# Designing a nanobody against CTP synthetase

Target, CTP synthetase from Halobacteria: MSEESQPTRAIVAGPDADGLGEALENEGVDVTRLDGVISRPQLEEAGIVDADLYVLTDVGQATTIPIVCDLTDEIRTVVYTEDSIPEFVKAQLDIAVDPKLLTPAIVAEELLG

Starting nanobody, numbered sequentially: EVQLLESGGGEVQPGGSLRLSCAASGFISSSSHSSWYRQAPGKQREWVSHINSGGRTFYAESVKGRFTISRDNAKNTLYLQMSSLRAEDTAVYYCARIYREGFPWTAVWGQGTLVTVKP

The predicted pose of the binder on its target:
């Protein structure tokens, strides 16, 4: 039972081909979506400083992870991909999940629990 | 290391029932979560059912209403009760324990148990 009504806020980067962002929305998460080439101003405008989760779904945008970590200390960084994770970003990722291991609905539930 | 062993597979007629078990031995983390998957010949492994640490259950749409996942913590055993079985349920069934404690999330897999539903 949660007495707090403040929604979890997530920024989901990339095409979200496996549907994790949609699954988070189904769990009541306030999701802001960014795609394409993502810049620091776009992250700031999306509210990254106040977000609880940053979810990367495209490893081609892995350079956003250092940017996010420079902007805030209070965020969980998540990658949801079956692709190889670039070595330079691994130390700054809190969570990595392969869609073949767990479906988006289960991952969304586990991220919030 | 945790080791998982599935049992309970076999041949069954359409409409029949089977109960699969997955016994865990070795060190068991209380934060792990458990799933059943299956793999039919020539197909990719697909998710079937999941039970989280709090006991909430989840099912693939293709098995909802027919399959029930459960757990006996005292025996360190995961179950899958299958009923109203169909030919498309024929597959090797695997259990998995999902561990959230580290980076990345990982799983331990059993060796699988074969379920054959006669056409």
């Amino acid at each position: 039972m949660s007495e707090e009504s403040q929604p979890t806020r997530a920024i989901v980067a990339g095409p979200d081909a496996d549907g994790l962002g949609e699954a988070l929305e189904n769990e009541g998460v306030d999701v802001t979506r960014l795609d394409g080439v993502i810049s620091r101003p776009q992250l700031e405008e999306a509210g990254i400083v106040d977000a609880d989760l940053y979810v990367l779904t495209d490893v081609g945008q892995a350079t956003t992870i250092p940017i996010v970590c420079d902007l805030t200390d209070e965020i969980r960084t998540v990658v949801y991909t079956e692709d190889s994770i670039p070595e330079f970003v691994k130390a700054q990722l809190d969570i990595a999940v392969d869609p073949k291991l767990l479906t988006p609905a289960i991952v969304a539930e586990e991220l919030l629990g | 290391e945790v080791q998982l062993l599935e049992s309970g597979g076999g041949e069954v007629q359409p409409g029949g029932s089977l109960r699969l078990s997955c016994a865990a031995s070795g060190f068991i983390s209380s934060s792990s979560h458990s799933s059943w998957y299956r793999q039919a010949p020539g197909k990719q492994r697909e998710w079937v059912s999941h039970i989280n640490s709090g006991g909430r259950t989840f099912y693939a749409e293709s098995v909802k209403g027919r399959f029930t996942i459960s757990r006996d913590n005292a025996k360190n055993t995961l179950y899958l009760q299958m009923s109203s079985l169909r030919a498309e349920d024929t597959a090797v069934y695997y259990c998995a324990r999902i561990y959230r404690e580290g980076f990345p999330w990982t799983a331990v897999w059993g060796q699988g148990t074969l379920v054959t539903v006669k056409p």

However plausible, all structures and binding effects here are predictions, not measurements.

## The central contacts

Problem: Is the binder mutant His50Ile+Phe103Lys predicted to bind worse than the starting design?

Solution: Yes, worse, so the start remains the incumbent. His50 rests against target Ile106, and Phe103 against target Lys90, Leu93, Ile95 and Ala96. The mutant has no reliable pose; lysine may suit that largely hydrophobic patch poorly.

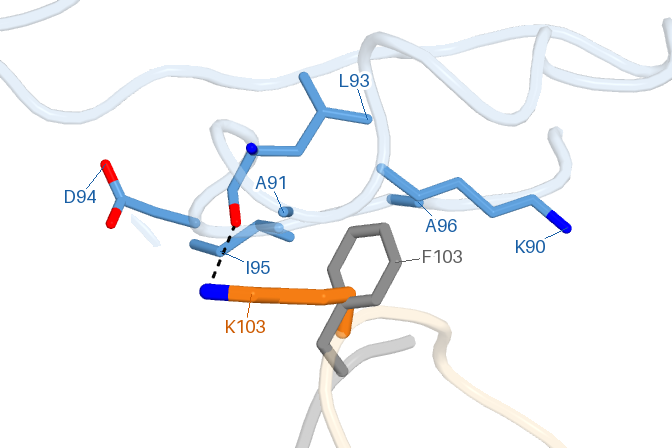
Phe103Lys near target Lys90 and Leu93, with the old side chain gray, the new one orange and target residues blue. Each close-up shows one of several predicted models, with close polar atoms joined by dashes; a bond that most other predictions lack is treated as absent in the text.

Problem: Is Ser35Asp+Arg100Pro predicted to be affinity-enhancing, affinity-reducing or neutral?

Solution: Strongly affinity-reducing, by prediction. Ser35 grazes target Leu102, and Arg100 forms a salt bridge with target Glu110. No convincing pose emerges, perhaps because aspartate puts charge beside leucine while proline removes the bridge.

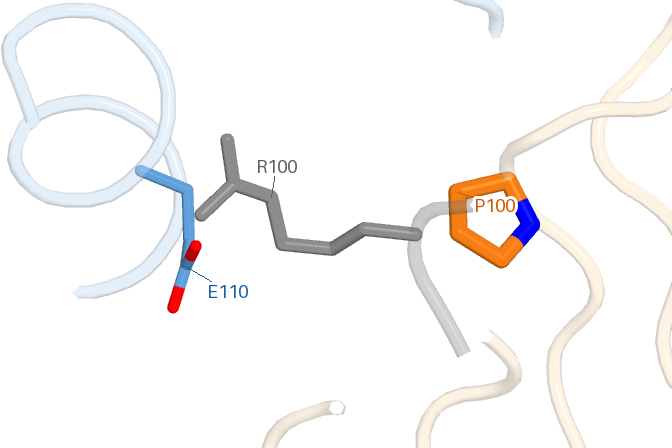
Arg100Pro beside target Glu110.

Problem: Should His33Arg+Phe58Ala be considered a downgrade from the incumbent?

Solution: Yes, a predicted downgrade. His33 hydrogen-bonds to target Glu110, and Phe58 covers target Ile106 and Glu109. The mutant's placement is uncertain; arginine may be too long and alanine too small.

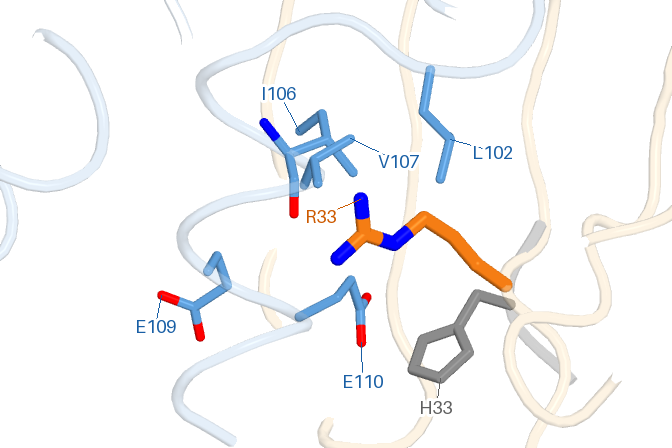
His33Arg laid onto the earlier pose, near target Ile106 and Glu110.

Problem: Could Ser53Asp+Arg100Ile boost predicted affinity?

Solution: Yes, modelled binding improves, making this the incumbent. Binder position 53 has no lasting contact before or after. Arg100 bridges to target Glu110 but sits near the like-charged target Arg76. In a shifted pose, Ile100 instead meets target Ile95, Val97 and Glu110, with a backbone hydrogen bond to target Ala96.

Binder Glu101 gains a salt bridge to target Arg76, while binder Phe103 and Pro104 lose some packing. Better charge pairing and hydrophobic burial may explain the gain, though neither mutation is tested alone.

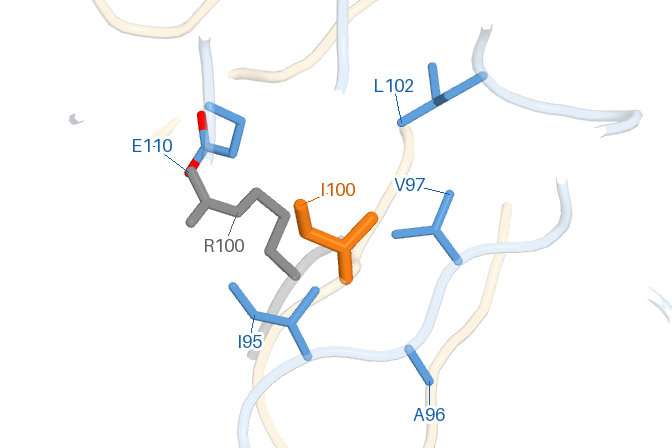
Arg100Ile near target Ile95, Val97 and Glu110, with the old binder laid onto the new pose.

Problem: Which better describes Ser32Ala+Trp105Tyr: a stronger or weaker predicted binder than the incumbent?

Solution: A much weaker one, as modelled. Ser32 has no steady contact, whereas Trp105 spans target Ile85, Lys90, Leu93, Ile95 and Ala96. The mutant lacks a dependable pose, possibly because tyrosine's smaller ring cannot cover that surface.

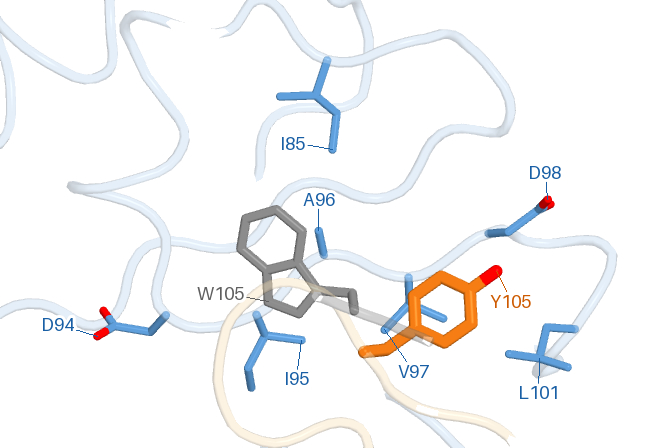
Trp105Tyr near target Ile85, Ile95 and Ala96.

## CDR2, CDR3 and the target helix

Problem: Is Asn52Arg+Arg56Tyr expected to bind worse than the incumbent?

Solution: Yes, far worse. Asn52 brushes target Glu109, with which Arg56 forms a salt bridge. No clear pose results, suggesting that arginine at 52 cannot stand in for the one removed.

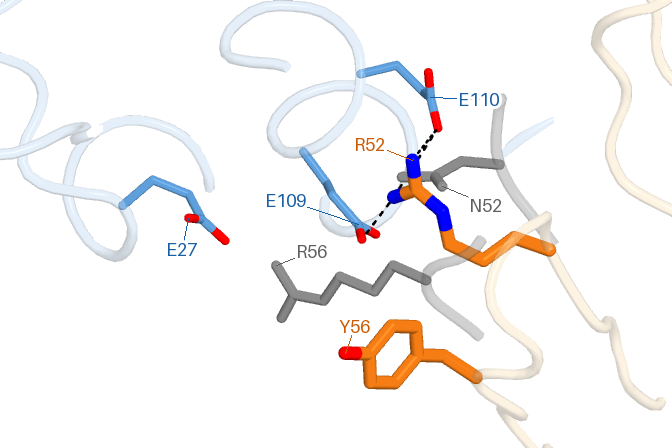
Asn52Arg+Arg56Tyr near target Glu27, Glu109 and Glu110.

Problem: Does Phe58Met+Ile100Trp enhance, reduce or preserve computed affinity?

Solution: It sharply reduces computed affinity. Phe58 lies against target Ile106 and Glu109, and Ile100 against target Ile95, Val97 and Glu110. The mutant cannot be placed confidently; tryptophan may crowd its site, and methionine lacks a flat packing face.

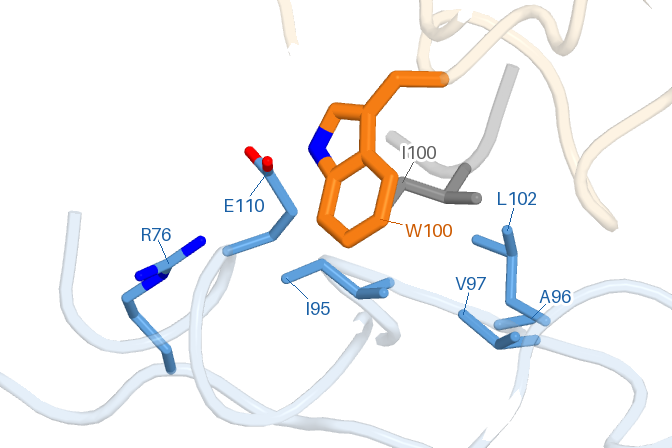
Ile100Trp near target Ile95, Val97 and Glu110.

Problem: Does His50Trp+Arg56Lys count as a downgrade?

Solution: Yes, a modelled downgrade. His50 touches target Ile106; Trp50 also reaches target Leu102 and hydrogen-bonds to target Glu110. Lys56 keeps the bridge to target Glu109 but loses arginine's packing. The pose shifts, and binder His33, Tyr37 and Phe58 lose packing too, which may outweigh the gains.

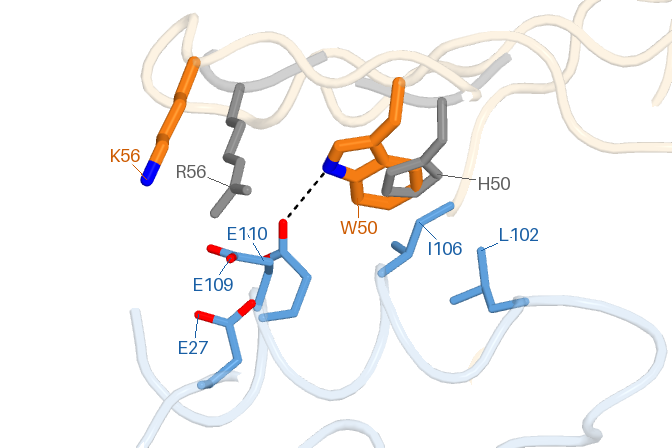
His50Trp+Arg56Lys near target Ile106, Glu109 and Glu110.

Problem: Could His50Tyr+Ala107Ile strengthen predicted binding?

Solution: No, binding is expected to fall steeply. His50 contacts target Ile106, and Ala107 contacts target Leu101. Both replacements are bulkier, so crowding is plausible, but there is no trustworthy pose to check.

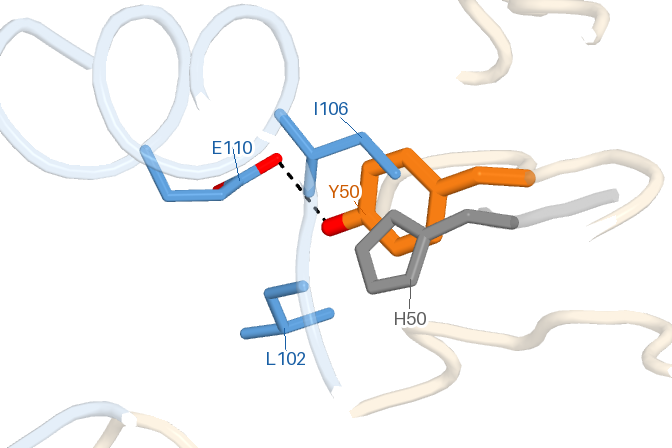
His50Tyr near target Leu102, Ile106 and Glu110.

Problem: Is Arg56Asn+Ile98Arg a stronger or weaker predicted binder than the incumbent?

Solution: Far weaker, by prediction. Arg56 pairs with target Glu109, and Ile98 leans on target Leu102. No reliable pose appears, perhaps because charge is removed where it has a partner and added against a hydrophobic surface.

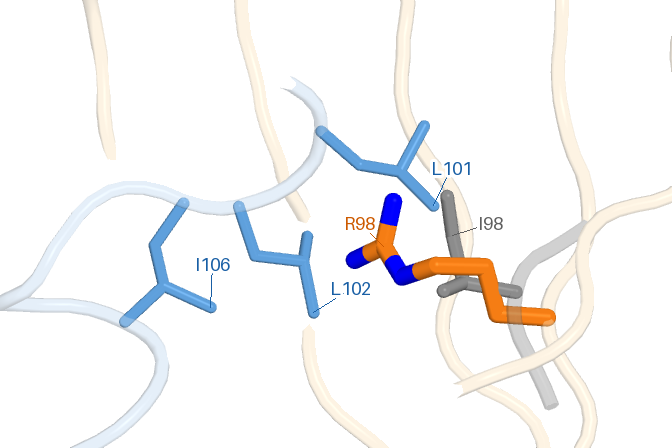
Ile98Arg laid onto the earlier pose, near target Leu101 and Leu102.

## CDR3 and the target strand

Problem: Is Ile100Val+Ala107Ile predicted to bind worse than the incumbent?

Solution: Yes, much worse. Ile100 sits against target Ile95 and Val97, and Ala107 against target Leu101. The new arrangement is uncertain; valine may underfill one site while isoleucine overfills the other.

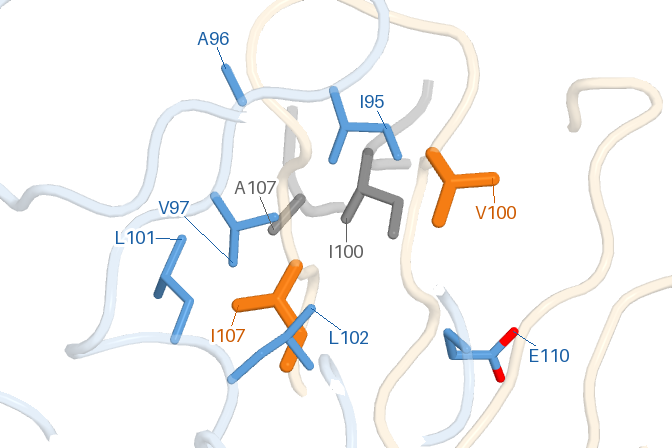
Ile100Val+Ala107Ile near target Ile95, Val97 and Leu101.

Problem: Should Ile100Arg+Glu101Pro be classed as enhancing, reducing or neutral for predicted affinity?

Solution: Strongly reducing. The mutations replace Ile100, which contacts target Ile95 and Val97, and Glu101, which bridges to target Arg76. No credible pose remains. Proline cannot make that bridge and may also distort the loop.

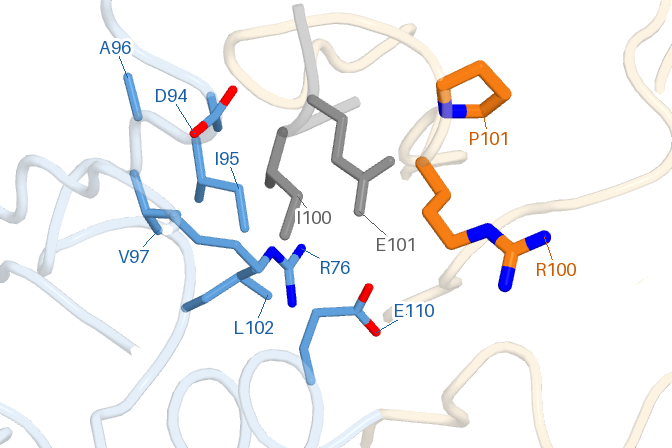
Ile100Arg+Glu101Pro laid onto the earlier pose, near target Arg76, Ile95 and Glu110.

Problem: Would Ile98Pro+Ile100Leu be a downgrade?

Solution: Yes, a large predicted downgrade. Pro98 keeps the contact with target Leu102 and adds target Leu101, but Leu100 holds none of isoleucine's contacts. As the pose shifts, the hydrogen bond to target Glu110 passes from binder His33 to binder His50. An altered loop shape may be the cause.

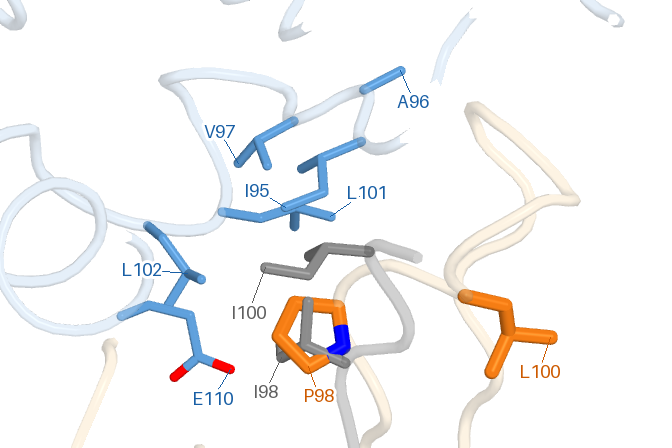
Ile98Pro+Ile100Leu near target Val97, Leu101 and Leu102.

Problem: Could Ile100Lys+Glu101Ser raise predicted affinity?

Solution: Yes, computed binding improves, and this becomes the incumbent. Lys100 trades isoleucine's packing and backbone bond for a salt bridge to target Glu110. Ser101 makes no steady contact, giving up the bridge to target Arg76 but also removing a negative charge near target Glu110.

The pose shifts, and binder Phe103 regains target Leu93, Ile95 and Ala96. The two mutations may together suit the charge of target Glu110 better, but their contributions cannot be separated.

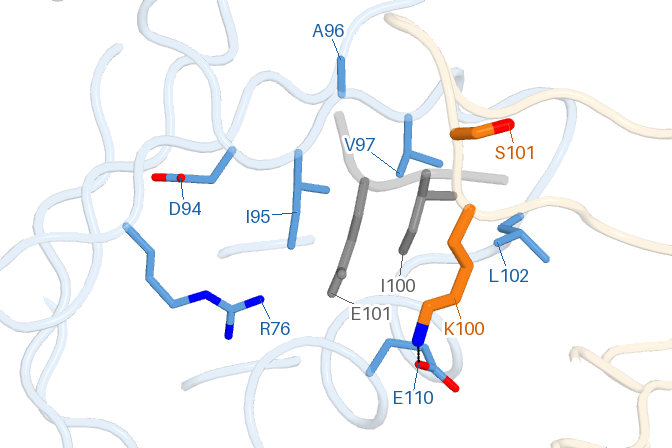
Ile100Lys+Glu101Ser near target Arg76, Ile95 and Glu110.

## The hydrophobic patch and the glutamates

Problem: Which fits Gly102Met+Phe103Leu: stronger or weaker predicted binding than the incumbent?

Solution: Much weaker, as modelled. Gly102 skims target Ala96, while Met102 finds no lasting partner. Leu103 keeps phenylalanine's neighbours, though binder His33 loses packing against target Glu110. These small contact changes do not explain so large a drop.

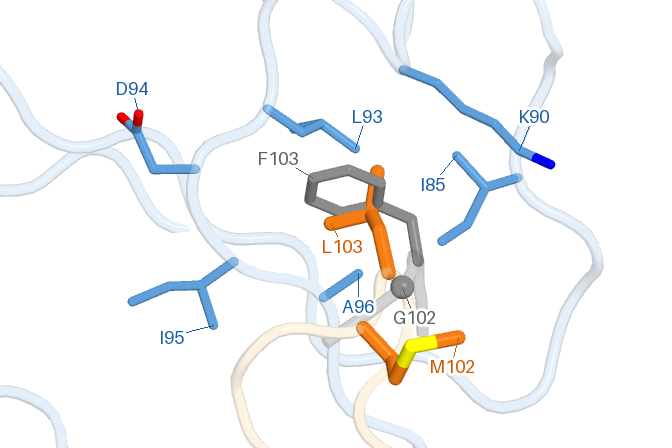
Gly102Met+Phe103Leu near target Lys90, Leu93 and Ala96.

Problem: Is Ile98Phe+Lys100Glu expected to bind worse than the incumbent?

Solution: Yes, far worse. Ile98 nestles against target Leu101 and Leu102, and Lys100 pairs with target Glu110. The mutant's pose is unresolved; the charge reversal probably brings repulsion, and phenylalanine may be too bulky.

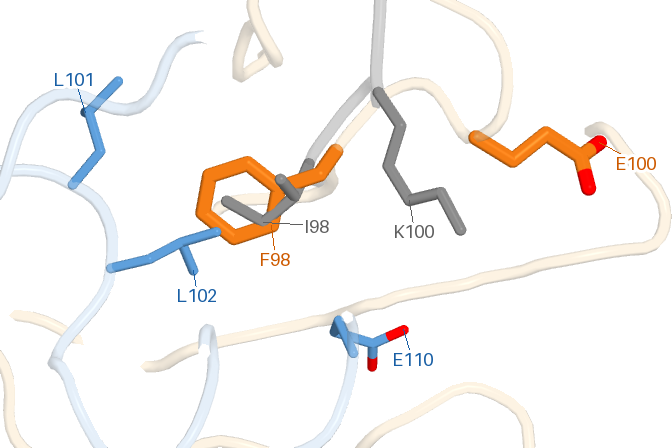
Ile98Phe+Lys100Glu near target Leu101, Leu102 and Glu110.

Problem: Is Phe58Tyr+Phe103Leu modelled as affinity-enhancing, affinity-reducing or neutral?

Solution: Affinity-reducing, by prediction. Tyr58 still covers target Ile106 and Glu109, but Leu103 loses phenylalanine's contact with target Lys90. Binder His33 and Pro104 also lose some packing. Both Leu103 mutants fare worse, hinting that the ring matters, though neither isolates it.

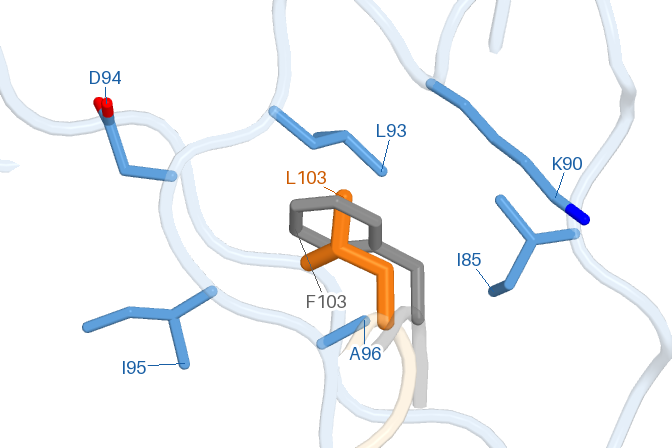
Phe103Leu near target Lys90, Leu93 and Ile95.

Problem: Should Arg56Asn+Gly102Ser be regarded as a downgrade?

Solution: Yes, a severe predicted downgrade. Asn56 only grazes target Glu109, without arginine's salt bridge, and Ser102 loses glycine's light touch on target Ala96. Binder Pro104 comes away from target Ile85 and Val97. The missing bridge, a less flexible loop or both may be responsible.

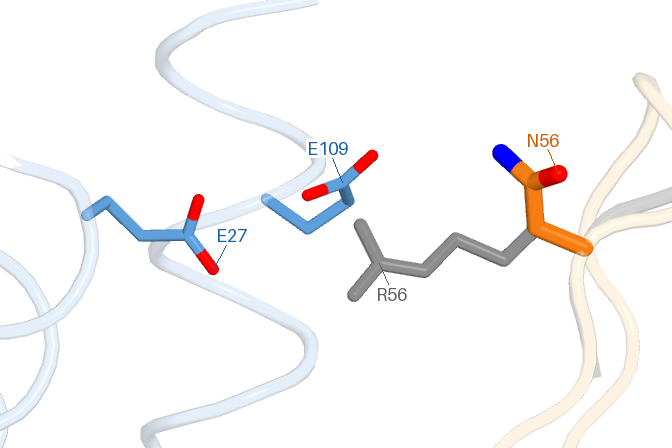
Arg56Asn near target Glu27 and Glu109.

## The whole interface

The best design carries Ser53Asp+Arg100Lys+Glu101Ser and is predicted to bind far better than the start, with moderate confidence in its modelled interface.

Final sequence: EVQLLESGGGEVQPGGSLRLSCAASGFISSSSHSSWYRQAPGKQREWVSHINDGGRTFYAESVKGRFTISRDNAKNTLYLQMSSLRAEDTAVYYCARIYKSGFPWTAVWGQGTLVTVKP

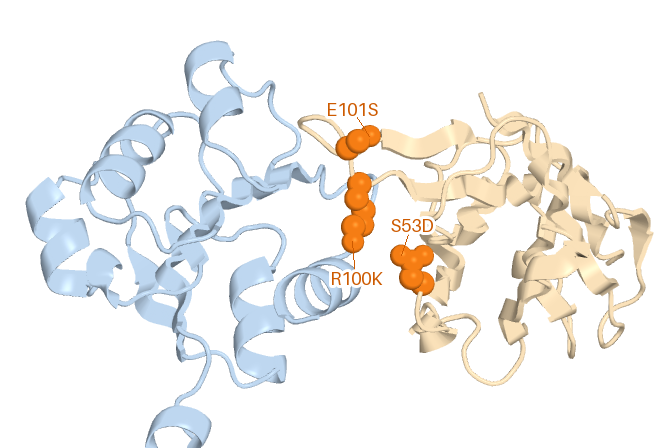
The final complex, target pale blue and binder pale orange, with side chains that differ from the start as orange spheres.

The predictions favor hydrophobic coverage combined with positive partners for the target's glutamates. Because mutations come in pairs, each positional preference is an inference.

In CDR3, aromatic Phe103 and Trp105, together with Pro104, cover the target strand from Ile95 to Val97, while Ile98 meets target Leu101 and Leu102. The rings of binder Trp47, His50 and Phe58 surround target Ile106. Binder Arg56 pairs with target Glu109, and binder Lys100 and His33 engage target Glu110, with neutral Ser101 alongside on the binder. Isoleucine can also serve at binder position 100, in a different pose.

The predictions disfavor binders that lose Arg56, put a negative charge at 100, bring charge to 98 or 103, or shrink the aromatics at 58, 103 and 105. They also argue against replacing Gly102, enlarging positions 50 or 107, and adding prolines to CDR3.